Researcher: This site on a KOW domain-containing protein from Stentor coeruleus sets hydrophobic strand residues among charged and polar ones. A binder has to cover the greasy surface without stripping water from charges it cannot pair.

The target is: MMSSHLSKDLKDKHGVRAMPIRRGDEVIVVRGQNKSHAGKVIAVYRKRFCIHIERYTKEKSNGQTVPVPVHTSNVFITKLKMTEDRKNLIERKAQNRRDKGKWAKKDIAGVD

The starting nanobody is: EVQLVESGGGLVQPGGSLRLSCAASDYLSNYIALGWYRQAPGKGREFVAAIILEEIISYADSVKGRFTISRDNSKNTVYLQMNSLRAEDTAVYYCAAIRKSDITKRYWGQGTQVTVSS

Structure prediction before any mutation:
């Protein structure tokens, strides 16, 4: 699954650590050549595990401007594009994390 | 409108130290990225260091181990401690910031000159 980490604010808000990256999400680059570049994801290339980010381009030797590919492990999601299916995915992932916590806590506390 | 004011530049001998300060006009928690770039004469601006998402610290390879970025939230100020300075560190150093509210715009300070020479 082609996922990126959420910012701390988003992790705290939604109770999940990472989400599959999607066109329309806002991200910031934290590793690689152009650290601290922030922008909207304009394309996702799942076979290459890379994305294109708004206004993140380079000029080729022939004068053409092309997007710079960015690997999803090099970005954090700072704003999620919310759709109904995405809200459902977030809720399901957050519930699974809570259920794991209940299991671990029950295992410890289930001994009288 | 974001205002960034750098200070702390100057002339220093090789091996010396300087601490740069960047005072921001707004709370540091309002920024997704805060950091430093530098520009030597005849060269483009290059990344030096940044605090990203309030906790991810990143350095250019050329300064790693010698420079330390830090912040004081109560003073809305970001610092760059520069140790073991070399002639190639000579440049105008710029504070740069991106707001959480508008990630499409990077703000720049006016710059502070750092000169390393004997």

Modeller: The structures and binding effects here are all computed, not measured. Numbering is sequential along each chain, with no antibody scheme, and residues are the binder's unless we call them the target's. CDR1 and CDR2 cover target Ile28, Val30 and Phe76, the framework meets target Lys35 and Ser36, and CDR3 reaches target Asp9 and Ala38. Each mutant is built on and compared with the incumbent, the best design so far.

Researcher: What would you expect from I32V/S58A/D102Y? Ile32 rests on target Ile28 and Thr78, Ser58 grazes target Val30 and Lys35, and Asp102 has no lasting contact.

Modeller: Expect roughly unchanged binding, so the incumbent stays. Val32 keeps target Ile28 but loses Thr78, Ala58 lies against target Lys35, and Tyr102 finds no partner. Small losses and gains may cancel.

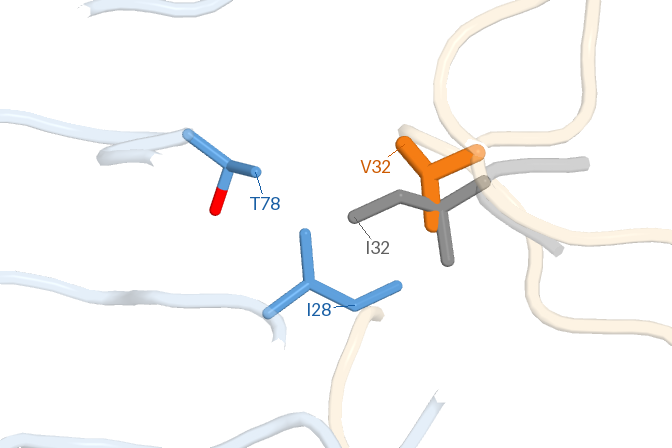
I32V beside target Ile28 and Thr78, with the old side chain gray, the new one orange and target residues blue. Here and below, any dashes link polar atoms that lie close in one sampled model; the text follows the consensus of the predictions, so the two can differ.

Researcher: Ile52 in CDR2 nestles against target Ile28, Val30 and Ser36. Does I52T leave binding intact?

Modeller: No, it is predicted to impair binding severely, and no reliable bound arrangement emerges. Threonine is smaller and polar, so it probably covers this hydrophobic patch poorly.

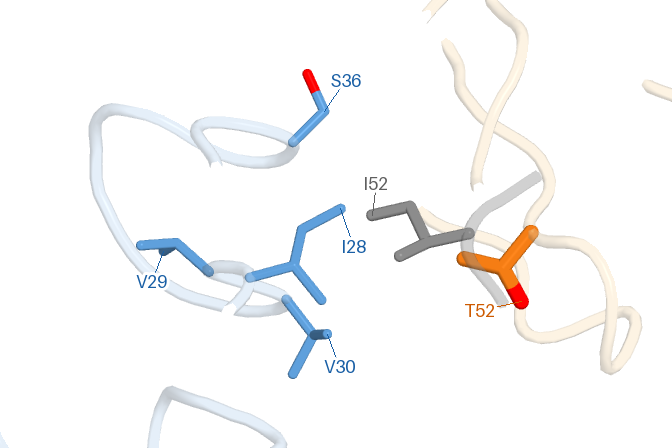
I52T overlaid on the incumbent's pose, near target Ile28, Val30 and Ser36.

Researcher: Should I expect A33G/Y59G/I103F to boost binding? Ala33 brushes target Ile28 and Ser36, Tyr59's backbone hydrogen-bonds to target Lys35, and Ile103 lies across target Glu26, Ala38 and Gly39.

Modeller: No, expect a steep decline, with no trustworthy placement on the target. The glycines may loosen the backbone, or the phenyl ring may crowd the target strand, but the effects cannot be separated.

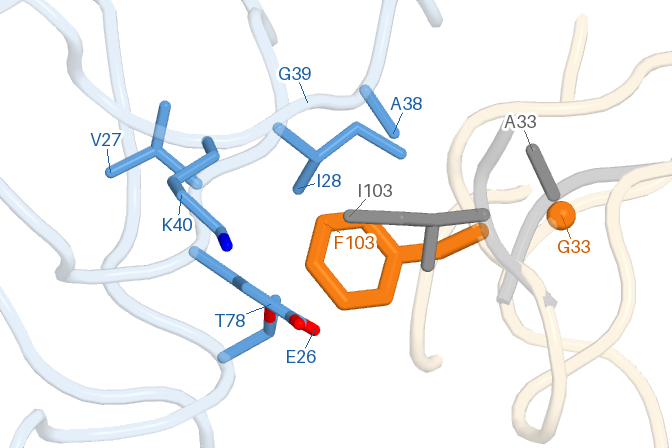
I103F and A33G overlaid on the incumbent's pose, near target Glu26, Ile28, Ala38 and Gly39.

Researcher: Thr104 in CDR3 only skims target Arg55. What's the binding verdict on T104D?

Modeller: Indifferent: no real change is predicted, and it is not kept. Asp104 leans on target Arg55 and forms a salt bridge, but also approaches target Glu54. Repulsion there may offset the attraction.

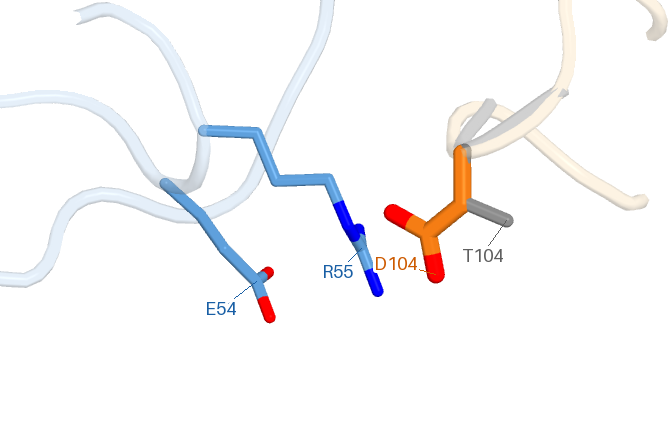
T104D beside target Glu54 and Arg55.

Researcher: Is S58D expected to keep, gain or lose binding, given the serine's faint contact with target Val30 and Lys35?

Modeller: It is expected to lose binding. Asp58 sits against target Lys35 in a salt bridge, while Tyr59's backbone bond to that lysine disappears. The ion pair may not repay the cost of partly dehydrating a carboxylate.

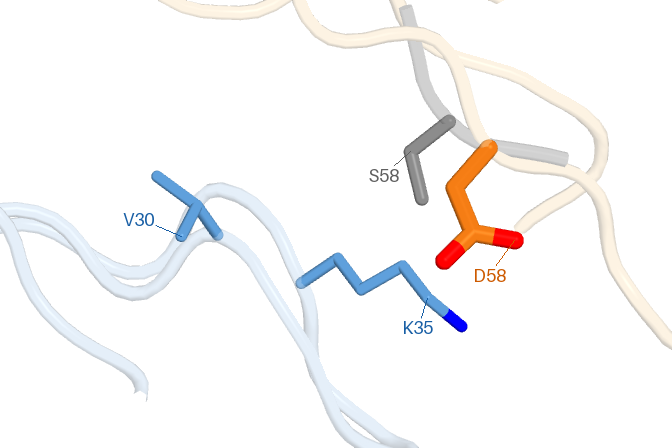
S58D beside target Val30 and Lys35.

Researcher: What would you expect if I32E replaced the CDR1 isoleucine that touches target Ile28 and Thr78?

Modeller: Expect weaker binding. Glu32 reaches target Thr78 but gives up Ile28. Valine kept that hydrophobic contact in a tolerated mutant, which suggests it is the more valuable one and that a charge serves it badly.

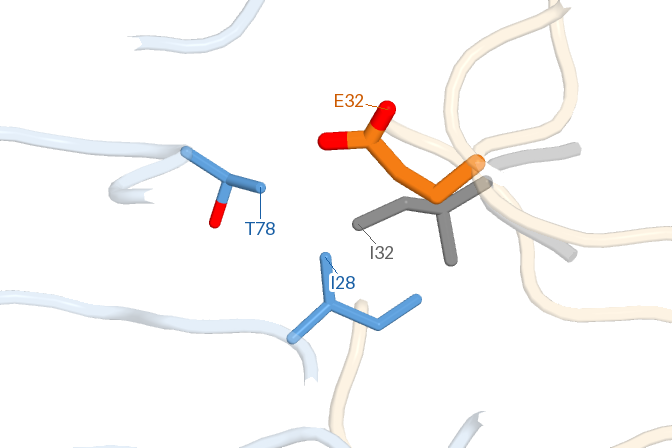
I32E beside target Ile28 and Thr78.

Researcher: Does A33G/Y59Q/T104S leave binding intact? Ala33 grazes target Ile28 and Ser36, Tyr59 bonds to target Lys35, and Thr104 skims target Arg55.

Modeller: Yes, predicted binding is essentially untouched, and the incumbent stands. Gln59 keeps the backbone bond, which needs no ring, while Gly33 and Ser104 lightly touch target Ile28 and Arg55 respectively. Ile98 gains target Ala38, Ile32 loses target Thr78, and Arg106 loses its bond to target Ser36. So Gly33 is tolerable, at least in this company.

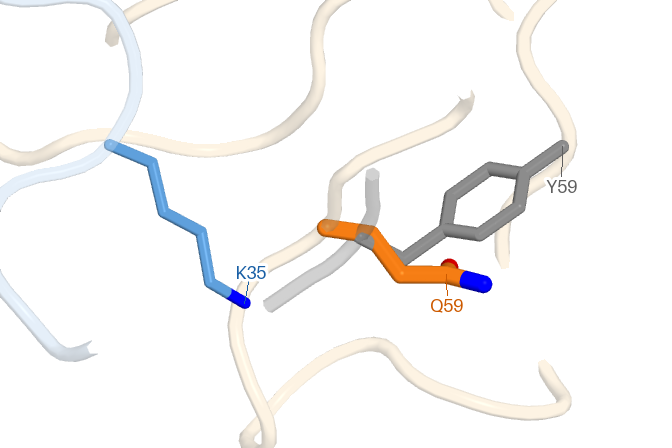
Y59Q beside target Lys35.

Researcher: Should I expect a boost from Y31F/I56F/T104N? Tyr31 has no regular partner, Ile56 covers target Val30 and Phe76, and Thr104 just reaches target Arg55.

Modeller: Yes, a boost is predicted, and this mutant becomes the incumbent. Phe56 meets the same hydrophobic pair with a broader surface, Asn104 rests on target Arg55 and hydrogen-bonds to it, and Phe31 remains unengaged. Ile32, Phe47 and Leu53 lose target Thr78, Lys35 and Ser7 respectively. The ring may help, as may an amide that adds no charge near target Glu54, but neither is isolated.

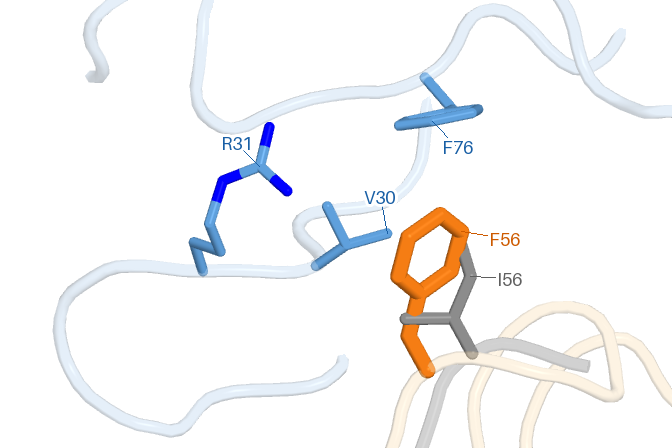
I56F beside target Val30, Arg31 and Phe76.

Researcher: What's the verdict on Y59P/I98W/K100Y? Tyr59 now lacks a stable contact, Ile98 brushes target Ser36 and Ala38, and Lys100 forms a salt bridge with target Asp9.

Modeller: Very unfavorable: predicted binding is far weaker, with no dependable pose. Tyrosine cannot supply the salt bridge, tryptophan may be too bulky, and proline may distort the binder's strand. Any of these could contribute.

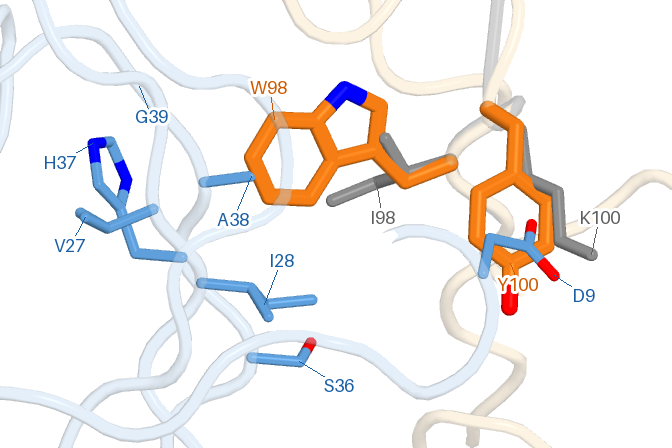
I98W and K100Y overlaid on the incumbent's pose, near target Asp9, Ser36 and Ala38.

Researcher: Would Y59D alone, replacing that unengaged tyrosine, keep, gain or lose binding?

Modeller: It is expected to keep it, without displacing the incumbent. Asp59 also has no lasting partner, which probably explains the tolerance. Elsewhere, Phe47 regains target Lys35 and Arg106 loses its bond to target Ser36.

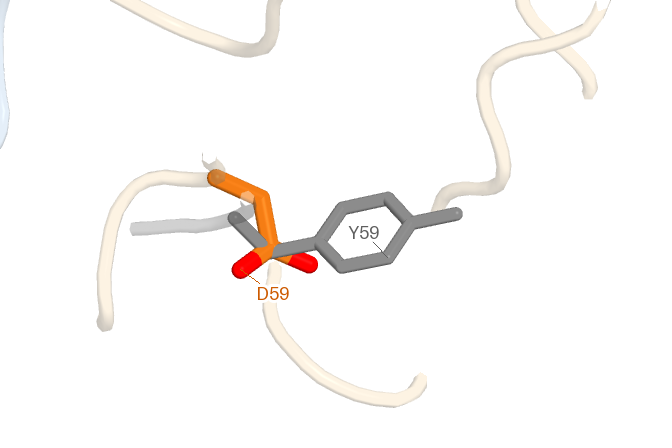
Y59D, with no target residue close enough to be drawn.

Researcher: Ser58 makes no consistent contact in this incumbent. What would you expect from S58N?

Modeller: Expect about the same binding, so serine stays. Asn58 hydrogen-bonds to the backbone of target Val30, but that may merely replace a bond to water.

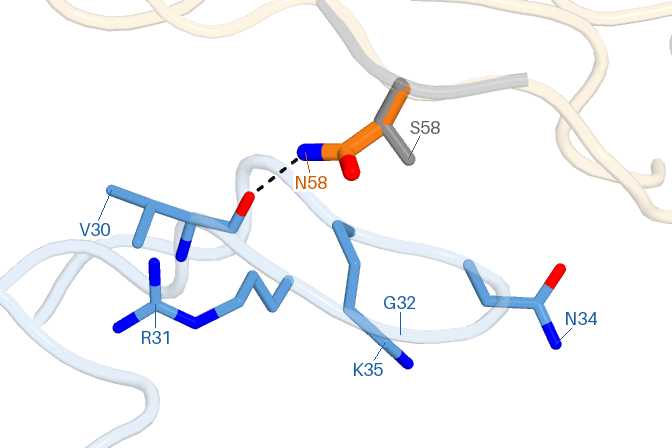
S58N beside target Val30, Arg31 and Lys35.

Researcher: Does binding survive F56Y/S58W/I103L? Phe56 covers target Val30 and Phe76, Ser58 is unengaged, and Ile103 spans target Glu26, Ala38 and Gly39.

Modeller: No, it is predicted to suffer badly, and the binder cannot be placed with confidence. Tryptophan's bulk, the added hydroxyl or leucine's different branching could be responsible. Both mutants that replace Ile103 fare very poorly, though each carries other substitutions.

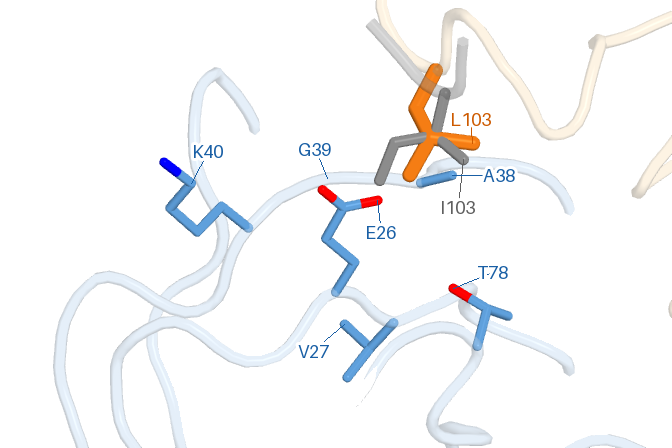
I103L beside target Glu26, Ala38 and Gly39.

Researcher: Should I expect A50T/I52L/I98Q to boost binding? Ala50 has no settled contact, Ile52 meets target Ile28, Val30 and Ser36, and Ile98 grazes target Ser36 and Ala38.

Modeller: No, expect a decline. Thr50 brushes target Ser36, and Gln98 keeps the same light touches. Leu52 holds target Val30 and Ser36 but loses Ile28. Together with I52T, this suggests that isoleucine's shape matters as well as its hydrophobicity, although the other substitutions may share the blame.

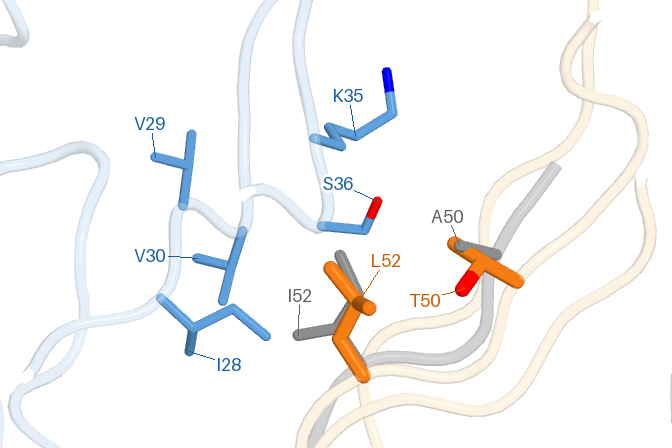
I52L and A50T beside target Ile28, Val30 and Ser36.

Researcher: Leu53 in CDR2 rests on target Ile28 and Phe76. What's the verdict on L53D?

Modeller: Favorable: stronger binding is predicted, making this the incumbent. Asp53 leaves target Ile28, lies against target Ser7, Lys8 and Phe76, and hydrogen-bonds to that lysine's backbone. Ile32 and Phe47 recover target Thr78 and Lys35, while the binder's Glu54 comes near target Asp9. Target Lys8 begins a helix, where exposed backbone amides often welcome a carboxylate, which may explain the gain.

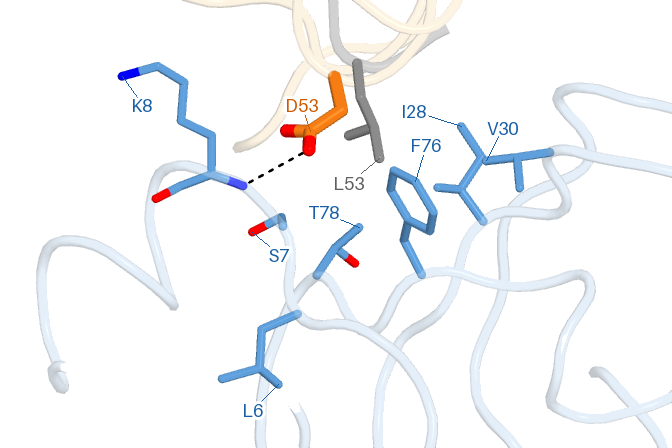
L53D beside target Ser7, Lys8, Ile28 and Phe76.

Researcher: Ser58 now bonds to the backbone of target Val30 and touches target Lys35. Is S58A expected to keep, gain or lose binding?

Modeller: It is expected to gain binding, and becomes the incumbent. Ala58 stays against target Lys35, although the serine's bond and Tyr59's backbone bond to that lysine, present in the previous incumbent, are lost. The contacts do not readily explain this; perhaps a methyl is cheaper to bury than a hydroxyl. The earlier triple containing S58A showed no gain, so context may matter.

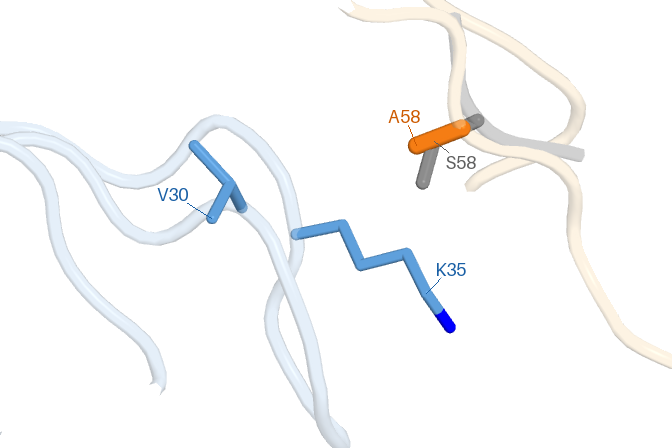
S58A beside target Val30 and Lys35.

Researcher: The binder's Glu54 sits near the like charge of target Asp9. What would you expect from E54P?

Modeller: Expect weaker binding. Pro54 has no persistent contact, and although Tyr59 recovers its backbone bond, Asp53 loses target Phe76 and now approaches target Asp9 itself. Proline probably reshapes the loop and passes the repulsion to its neighbor.

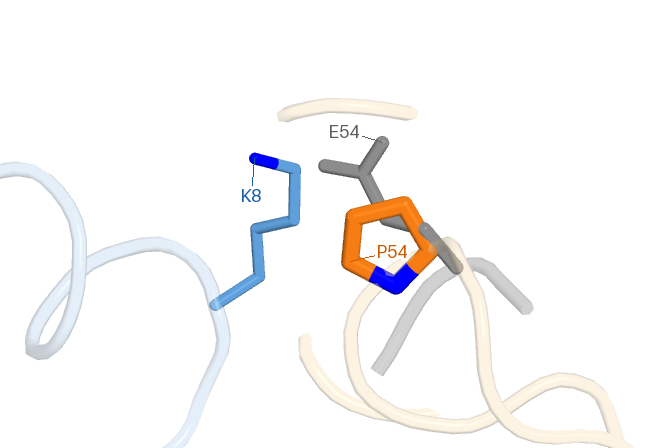
E54P beside target Lys8.

Researcher: Ala33 lightly touches target Ile28 and Ser36. Does A33S leave binding intact?

Modeller: Yes, it is essentially untouched in the prediction, so alanine stays. Ser33 hydrogen-bonds to target Ser36 while framework Tyr37 loses its bond to the same residue, apparently an even trade.

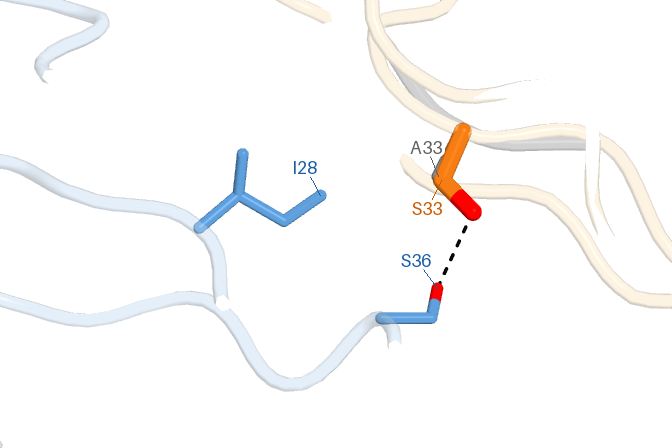
A33S beside target Ile28 and Ser36.

Researcher: Which design is best overall?

Modeller: The one carrying Y31F/L53D/I56F/S58A/T104N. It is predicted to bind far better than the start, with a confidently modelled interface.

Its sequence is: EVQLVESGGGLVQPGGSLRLSCAASDYLSNFIALGWYRQAPGKGREFVAAIIDEEFIAYADSVKGRFTISRDNSKNTVYLQMNSLRAEDTAVYYCAAIRKSDINKRYWGQGTQVTVSS

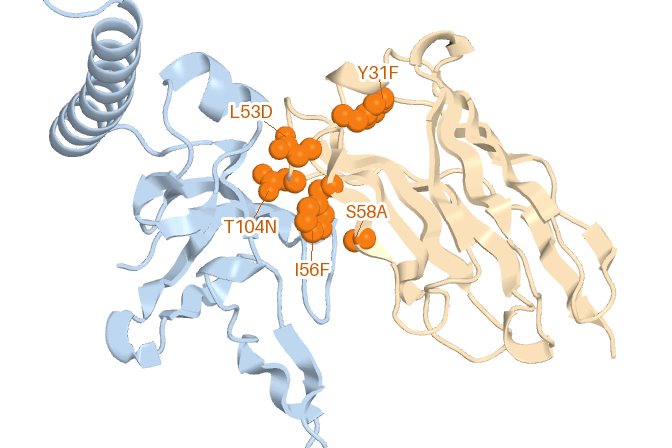
The final complex, with the target pale blue, the binder pale orange and side chains that differ from the start as orange spheres.

Researcher: What does this target want from a binder?

Modeller: The predictions favor hydrophobic cover over target Ile28, Val30 and Phe76: a branched aliphatic residue at 32, isoleucine at 52 and phenylalanine at 56, though that ring's benefit is never isolated. At the edges, they favor aspartate at 53 for the backbone of target Lys8, a small neutral residue at 58 against target Lys35, and possibly asparagine at 104 for target Arg55.

The favored design also retains Tyr37 and Arg106 bonding to target Ser36, Phe47 on target Lys35, Lys100 paired with target Asp9, and Ile103 over target Ala38 and Gly39. Position 59 tolerates glutamine or aspartate.

The predictions disfavor acids at 32 and 58, a smaller polar residue at 52, proline at 54 and, less certainly, bulky aromatics at 58, 98 and 103. An added hydrogen bond or salt bridge offers little if it displaces another or brings like charges together.